Scientist: The surface this nanobody covers on Caenorhabditis dynein light chain runs from a strand, through a loop, onto a helix.

The target sequence is: MLAMARKKLSLRRKESRKWREPPEKALRFENVIIQDTNLPFEQVEESKKMLGDALQLCGIENEIASFMKRKFDAKYGGHWQCVVGRNFGSHLDPIQFIHFTVSKISVILFR

The starting nanobody is: ELQLVESGGGLVQAGGSLTVSCAASGRTSGIKYMGWSRQAPGKERELVAGIFRSGSTNYADTVKGRFTISRDNAKNTLYLQMNSLKPEDTAMYYCAALATTSAGIQIIYWGQGTQVTVSG

Backbone model:
Amino acid sequence: MLAMARKKLSLRRKESRKWREPPEKALRFENVIIQDTNLPFEQVEESKKMLGDALQLCGIENEIASFMKRKFDAKYGGHWQCVVGRNFGSHLDPIQFIHFTVSKISVILFR
Amino acid sequence: ELQLVESGGGLVQAGGSLTVSCAASGRTSGIKYMGWSRQAPGKERELVAGIFRSGSTNYADTVKGRFTISRDNAKNTLYLQMNSLKPEDTAMYYCAALATTSAGIQIIYWGQGTQVTVSG
């Protein structure tokens, strides 16, 4: 049962696009959209703020993923996973999750 | 924009039941997530129950088995059925919704609250 609930994401590996950051004005808290989730309402609100901070502090997708995973683990406990990218497929059967988009970037936190 | 108006609060004896309602009006088509939070005097606001557009629900541990959240999409109305009420459930109950403004920005809208007081 655990193996199915923890399916590994299938990602097209995206080479680093050098150290370029996404345009800051397009990656602001105000532009974060929750696409789907089963998190408690208060966690949804908090998680948008955390992503806003990640977008301001991090320069590349892997840094955003690490930032969000660490913040979620610290705040909510457990073993959260996070995937960040622009063009990828996924199939997940999570117990809890939240899917954000901001510009063309998707952020999926799950456990 | 979206407006949320709670109703149905009141005084009820311990062990009793009460239903609170939240009527959504205005720009309702973009609502993805609605829920109830509550705040007792001197305490922080806490989640009670939420319901997603998918129909999935969540509940605070302190209310599981006693409270039921539901939504009537035709009436744009959210309900919280509260059974087996305890004095600890006394609080102002707030309706909330995650929805999109006319400018396309997703924010959380809050109602004014309805008071629930459980005595005895």

What holds them together?

Colleague: Structures and outcomes here all come from computation, not from measurement. Numbering is sequential along each chain, with no antibody scheme. Target F41, on the helix, is surrounded by binder Y33, L47, A96, I108 and W110, while binder S37 hydrogen-bonds to neighbouring E42. Along the target strand, binder L98 and Q106 meet I34, binder K32 meets Q35, and binder F52 meets T37.

Scientist: In the first round, binder A96 in CDR3, which rests against target F41, becomes isoleucine. Does A96I make the binder less sticky?

Colleague: Yes, it is predicted to be far less sticky. No reliable pose emerges, so the new contacts are unknown. A branched side chain may need more room than there is beside F41.

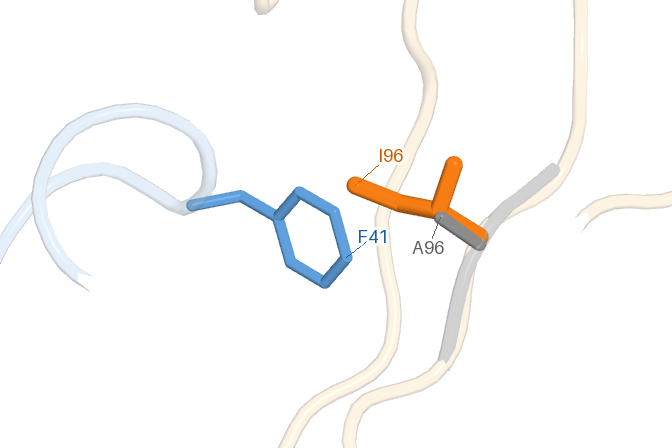
A96I is overlaid on the earlier pose near target F41, with the old side chain gray, the new one orange and the target's residues blue. Dashes in these pictures mark polar contacts in a single prediction; some don't hold up in repeat predictions, and the text doesn't count them.

Scientist: Binder I108, also in CDR3, lies against target F41 and E45. What does I108Y do to affinity?

Colleague: It sharply reduces predicted affinity, and the binder cannot be placed with confidence. Aromatic rings can pack well together, but tyrosine's long, flat side chain probably fits this spot on the helix poorly.

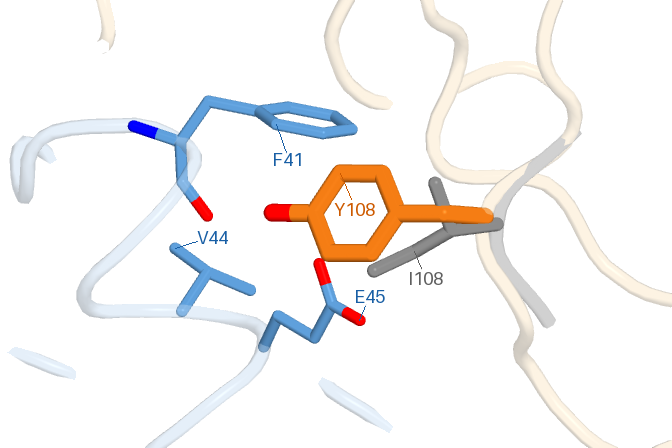
I108Y is overlaid on the earlier pose, with target F41, V44 and E45.

Scientist: Binder Y33 in CDR1 also touches target F41. Does Y33P make a weaker binder?

Colleague: Yes, a much weaker one in the prediction, with no dependable pose. Proline removes the ring and restricts the backbone, and either change could disturb the packing around F41.

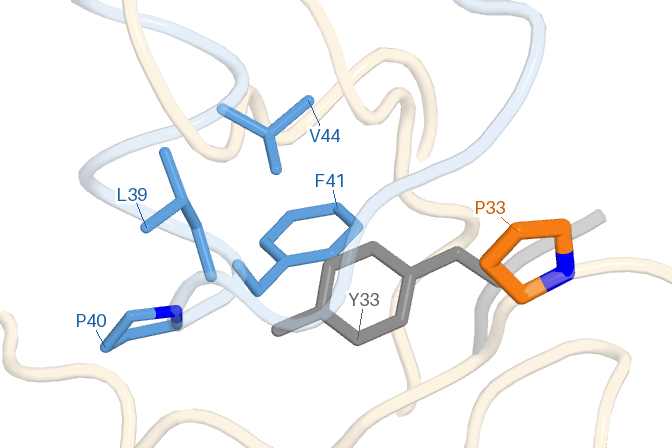
Y33P is overlaid on the earlier pose, with target L39, P40, F41 and V44.

Scientist: Binder L98 in CDR3 sits against target I34. What happens to binding with L98K?

Colleague: Computed binding decreases greatly, and the placement is uncertain. Lysine likely brings a charge into a greasy patch, where shedding its water is costly.

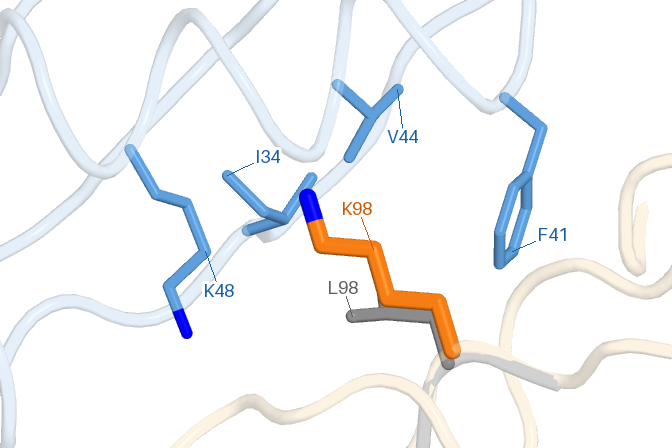
L98K is overlaid on the earlier pose, with target I34, F41, V44 and K48.

Scientist: Binder N58 in CDR2 only grazes target N38, L39 and P40. Is the N58Y variant less sticky?

Colleague: Yes, it is expected to be less sticky, and it has no trustworthy pose. A ring might crowd the target loop, though such faint starting contacts explain little.

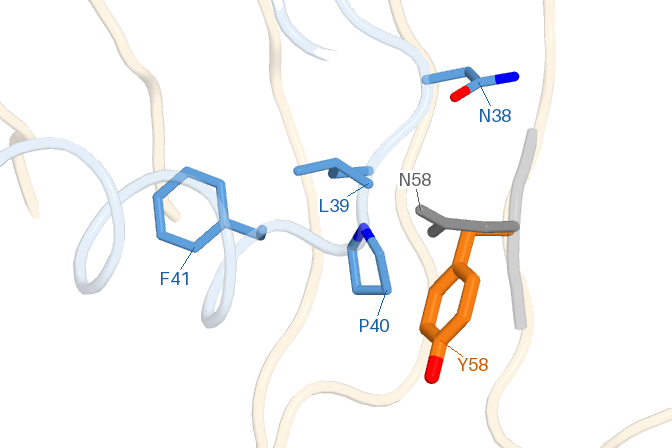
N58Y is overlaid on the earlier pose, with target N38 through F41.

Scientist: Back at binder A96, beside target F41, how does A96V affect affinity?

Colleague: Predicted affinity falls steeply, leaving no clear docking arrangement. Valine is smaller than isoleucine but also branches next to the backbone, so even this much added bulk seems too much.

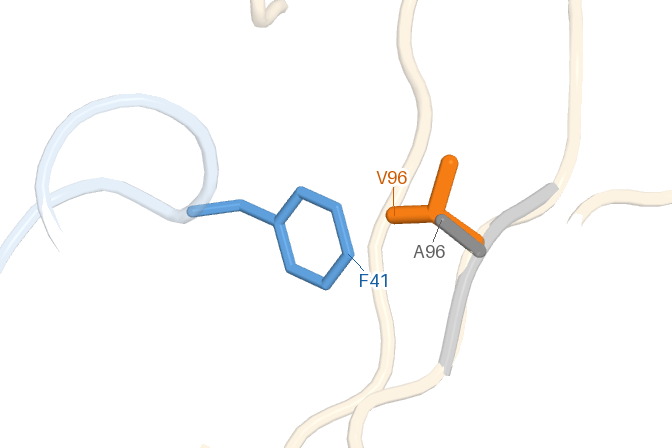
A96V is overlaid on the earlier pose, with target F41.

Scientist: L98D puts an acid in place of the binder leucine touching target I34. Is that a weaker binder?

Colleague: Yes, far weaker as modelled, with its contacts unresolved. Since both charges fare badly, the loss of leucine's hydrophobic surface probably matters more than the sign of the charge.

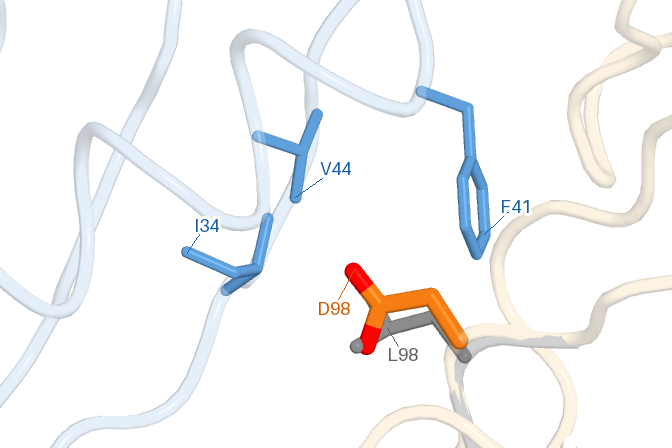
L98D is overlaid on the earlier pose, with target I34, F41 and V44.

Scientist: Binder Q106 in CDR3 lies against target I33 and I34 and hydrogen-bonds to the I34 backbone, while its own backbone bonds to target K48. What happens with Q106R?

Colleague: Predicted binding drops heavily, and no convincing complex forms. Arginine may be too long to keep the bond to the strand, and its positive charge could be unwelcome near K48.

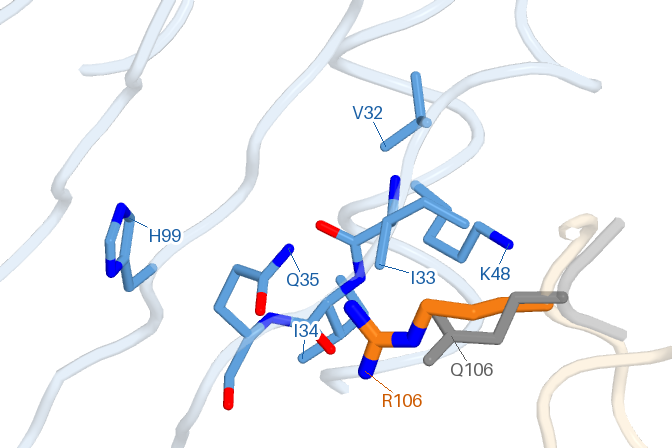
Q106R is overlaid on the earlier pose, with target V32 through Q35, K48 and H99.

Scientist: Q106E keeps the shape of that glutamine bonded to the target's I34 backbone. Does the binder become less sticky?

Colleague: Yes, though the predicted loss is smaller than with arginine. The pose is again uncertain. Glutamate's side chain cannot donate a hydrogen bond as an amide does, which may matter against the strand.

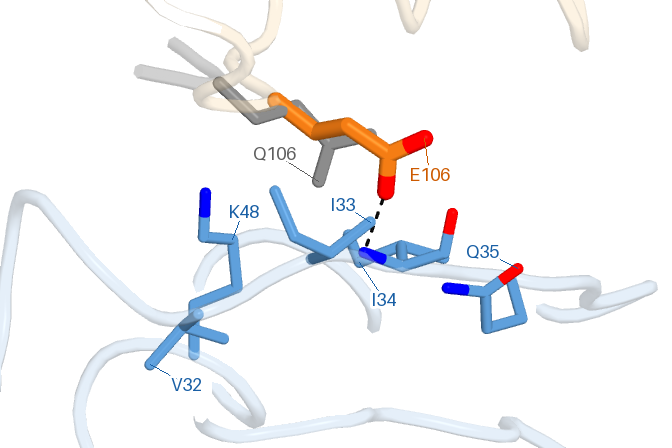
Q106E is shown with target V32 through Q35 and K48.

Scientist: What does A96M do to affinity, swapping the binder alanine against target F41 for a flexible, unbranched chain?

Colleague: It greatly reduces computed affinity and gives no reliable pose. With isoleucine, valine and methionine all losing, size looks a likelier problem than branching.

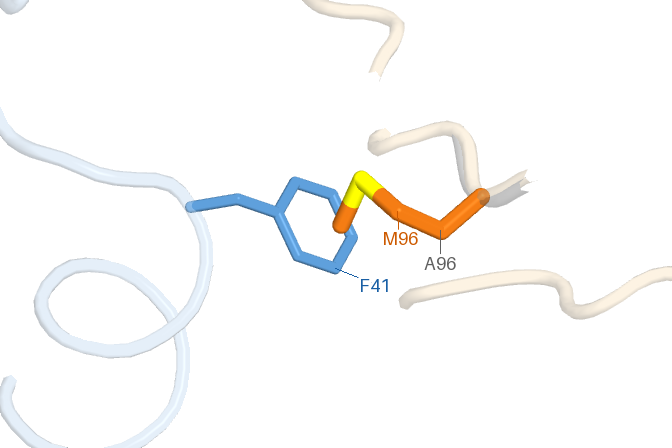
A96M is overlaid on the earlier pose, with target F41.

Scientist: Does L98R, again replacing the binder leucine against target I34, weaken the binder?

Colleague: Yes, it is predicted to be far weaker, with no settled placement. Arginine's reach apparently cannot make up for placing a charge against a nonpolar surface, in line with lysine and aspartate.

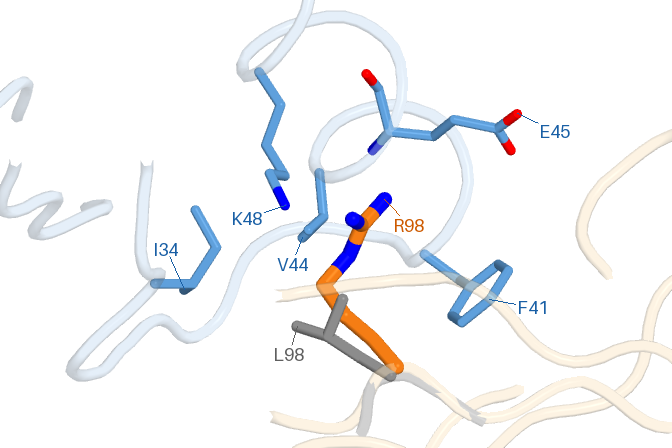
L98R is overlaid on the earlier pose, with target I34, F41, V44, E45 and K48.

Scientist: Suppose binder N58, which skims target N38 through P40, becomes tryptophan. What happens to binding with N58W?

Colleague: Modelled binding decreases severely, without a credible pose. Tryptophan is larger than tyrosine and fares worse, which suggests crowding. The starting nanobody remains the best design so far.

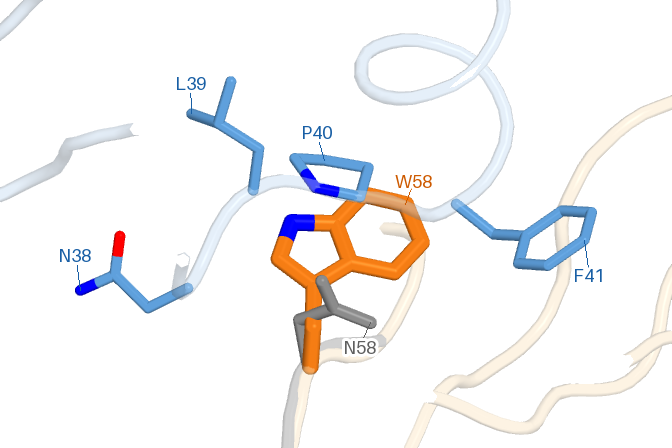
N58W is overlaid on the earlier pose, with target N38 through F41.

Scientist: Binder K32 in CDR1 hydrogen-bonds to target Q35. With K32L, does the binder become less sticky?

Colleague: No, it is predicted to become stickier. Leucine gives up the hydrogen bond and settles against target I34. Covering that hydrophobic side chain is probably worth more than a polar bond that competes with water. K32L is carried forward.

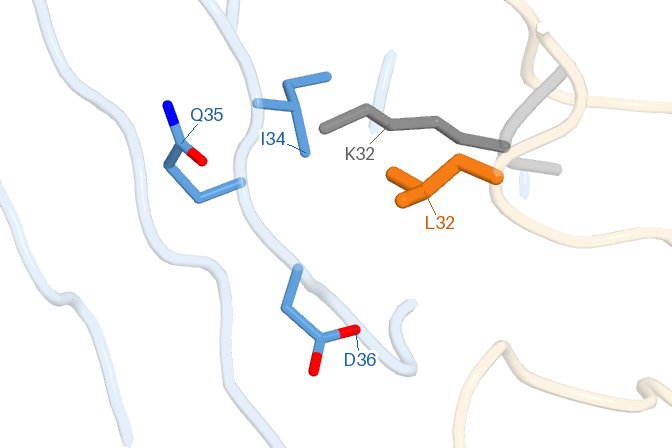
K32L is shown with target I34, Q35 and D36.

Scientist: In that design, binder Q106 still touches target I33 and I34 and bonds to the I34 backbone. What does Q106N do to affinity?

Colleague: It raises predicted affinity. Asparagine keeps the packing and backbone bond at I34, lets go of I33, and hydrogen-bonds to target K48. Binder L98 also shifts from target I34 to F41. A shorter neutral amide seems to suit the spacing between strand and helix, and the mutation is kept alongside K32L.

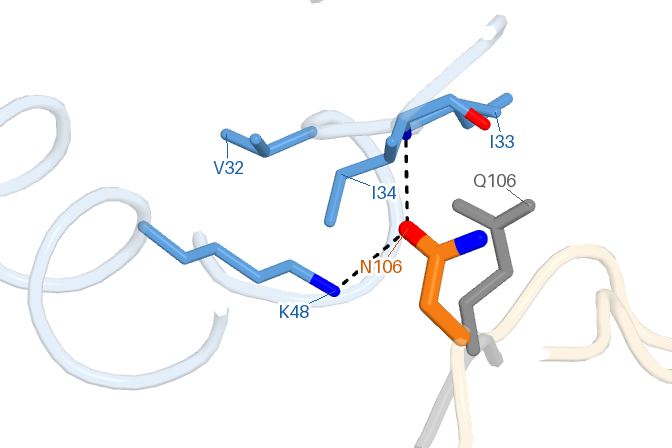
Q106N is shown with target V32, I33, I34 and K48.

Scientist: Binder Y33 now lies against target T37 and F41 and hydrogen-bonds to the backbone of L39 and F41. Does Y33F make a weaker binder?

Colleague: Yes, predicted binding is far weaker than for the best design so far, and the pose is unresolved. Phenylalanine lacks only the hydroxyl, which suggests that this group's bonds to the target backbone help anchor the nanobody.

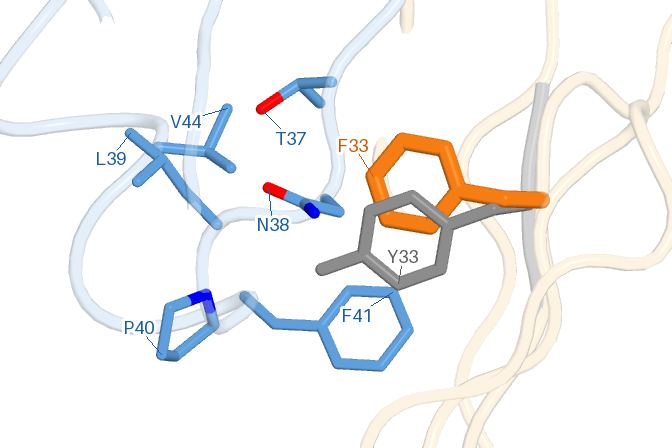
Y33F is overlaid on the earlier pose, with target T37 through F41 and V44.

Scientist: Binder G35 in CDR1 makes only glancing contact with target F41. What happens with G35W?

Colleague: Expected binding decreases sharply, with no dependable placement. Tryptophan probably takes up space that F41 needs, though it could also strain the nanobody's own fold.

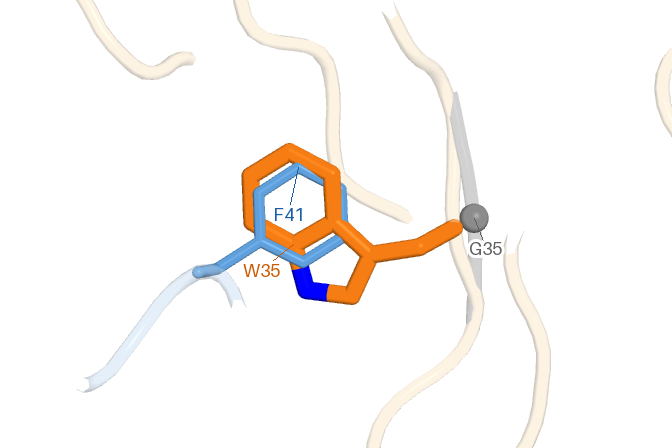
G35W is overlaid on the earlier pose, with target F41.

Scientist: In the best design so far, binder L32 rests on target I34 and Q35. Is the L32S variant less sticky?

Colleague: Yes, far less sticky by prediction, and its contacts cannot be trusted. Small, polar serine presumably cannot cover the strand as leucine does. Simply removing lysine's charge therefore seems unlikely to explain the earlier gain.

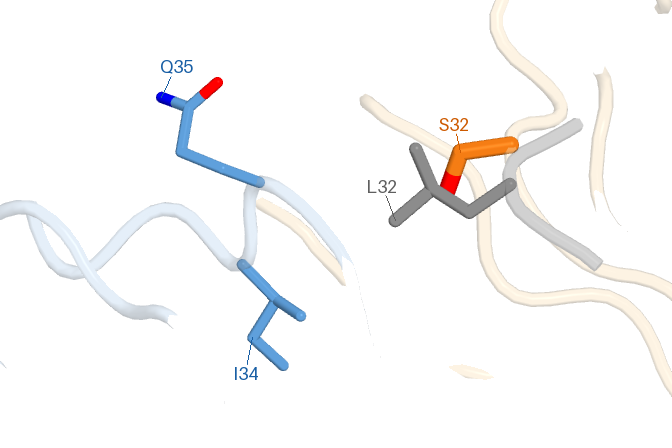
L32S is shown with target I34 and Q35.

Scientist: Binder N106 touches target I34 and hydrogen-bonds to its backbone and to target K48. What does N106W do to affinity?

Colleague: It cuts computed affinity greatly, leaving no convincing pose. A bulky ring probably neither fits the space nor reproduces the amide's hydrogen bonds.

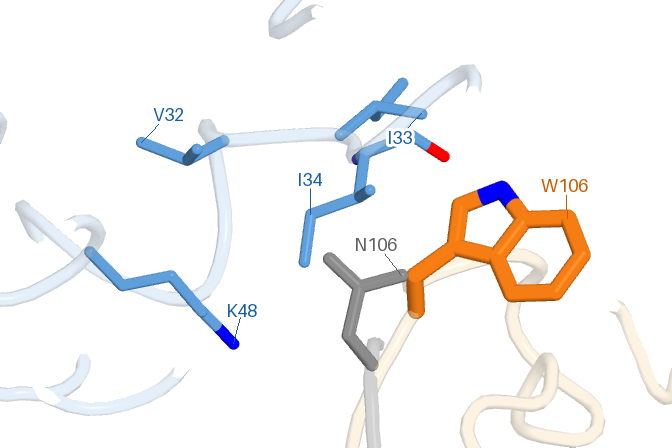
N106W is shown with target V32, I33, I34 and K48.

Scientist: Binder F52 in CDR2 now leans on target N38. Does F52I make a weaker binder?

Colleague: No, a stronger one, according to the prediction. Isoleucine keeps the N38 contact and adds target F97. Binder Y33 gains packing against target L39 and a bond to the N38 backbone, while losing its bond to the F41 backbone. Binder L98 loses contact with target F41 and V44. The gain may come from the new hydrophobic contact, the reseated tyrosine or both. F52I is kept.

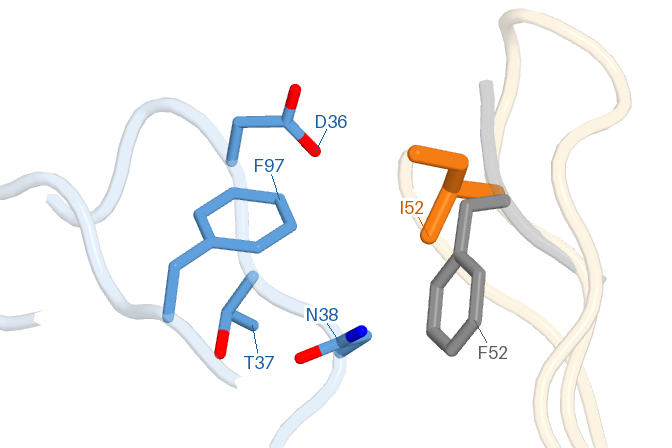
F52I is shown with target D36, T37, N38 and F97, the old binder overlaid on the new pose.

Scientist: Which design is best overall?

Colleague: The one carrying K32L, Q106N and F52I. It has a confidently modelled interface and is predicted to bind far better than the start.

Its sequence is: ELQLVESGGGLVQAGGSLTVSCAASGRTSGILYMGWSRQAPGKERELVAGIIRSGSTNYADTVKGRFTISRDNAKNTLYLQMNSLKPEDTAMYYCAALATTSAGINIIYWGQGTQVTVSG

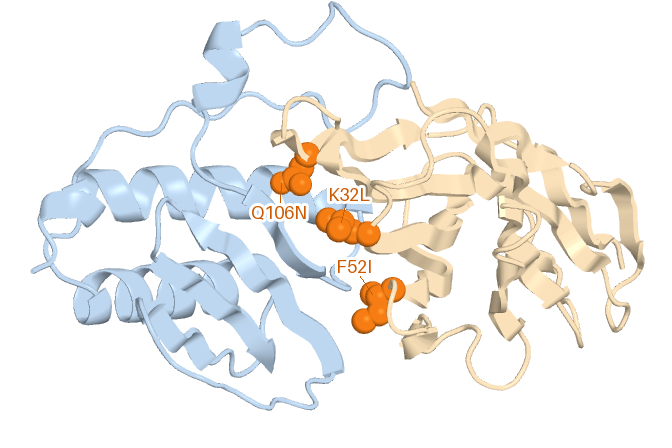
The whole final complex shows the target in pale blue and the binder in pale orange, with side chains that differ from the start as orange spheres.

Scientist: So what does this target want from a binder?

Colleague: The predictions favor a snug pocket for target F41, built from binder Y33, L47, A96, I108 and W110. Binder G35 and A96 are best left small, isoleucine beats tyrosine at 108, and position 33 calls for tyrosine, whose hydroxyl can bond to the target loop's backbone. Binder S37 and R45 meet target E42, though neither is varied here.

Around that pocket, they favor a short neutral amide at binder position 106 for the target's I34 backbone, and isoleucine at 52 for target N38 and F97. Leucine is preferred at binder positions 32 and 98, although neither is among the final pose's main contacts. They disfavor charge at 98 or 106, serine at 32, large rings at 58 or 106, and added bulk beside target F41.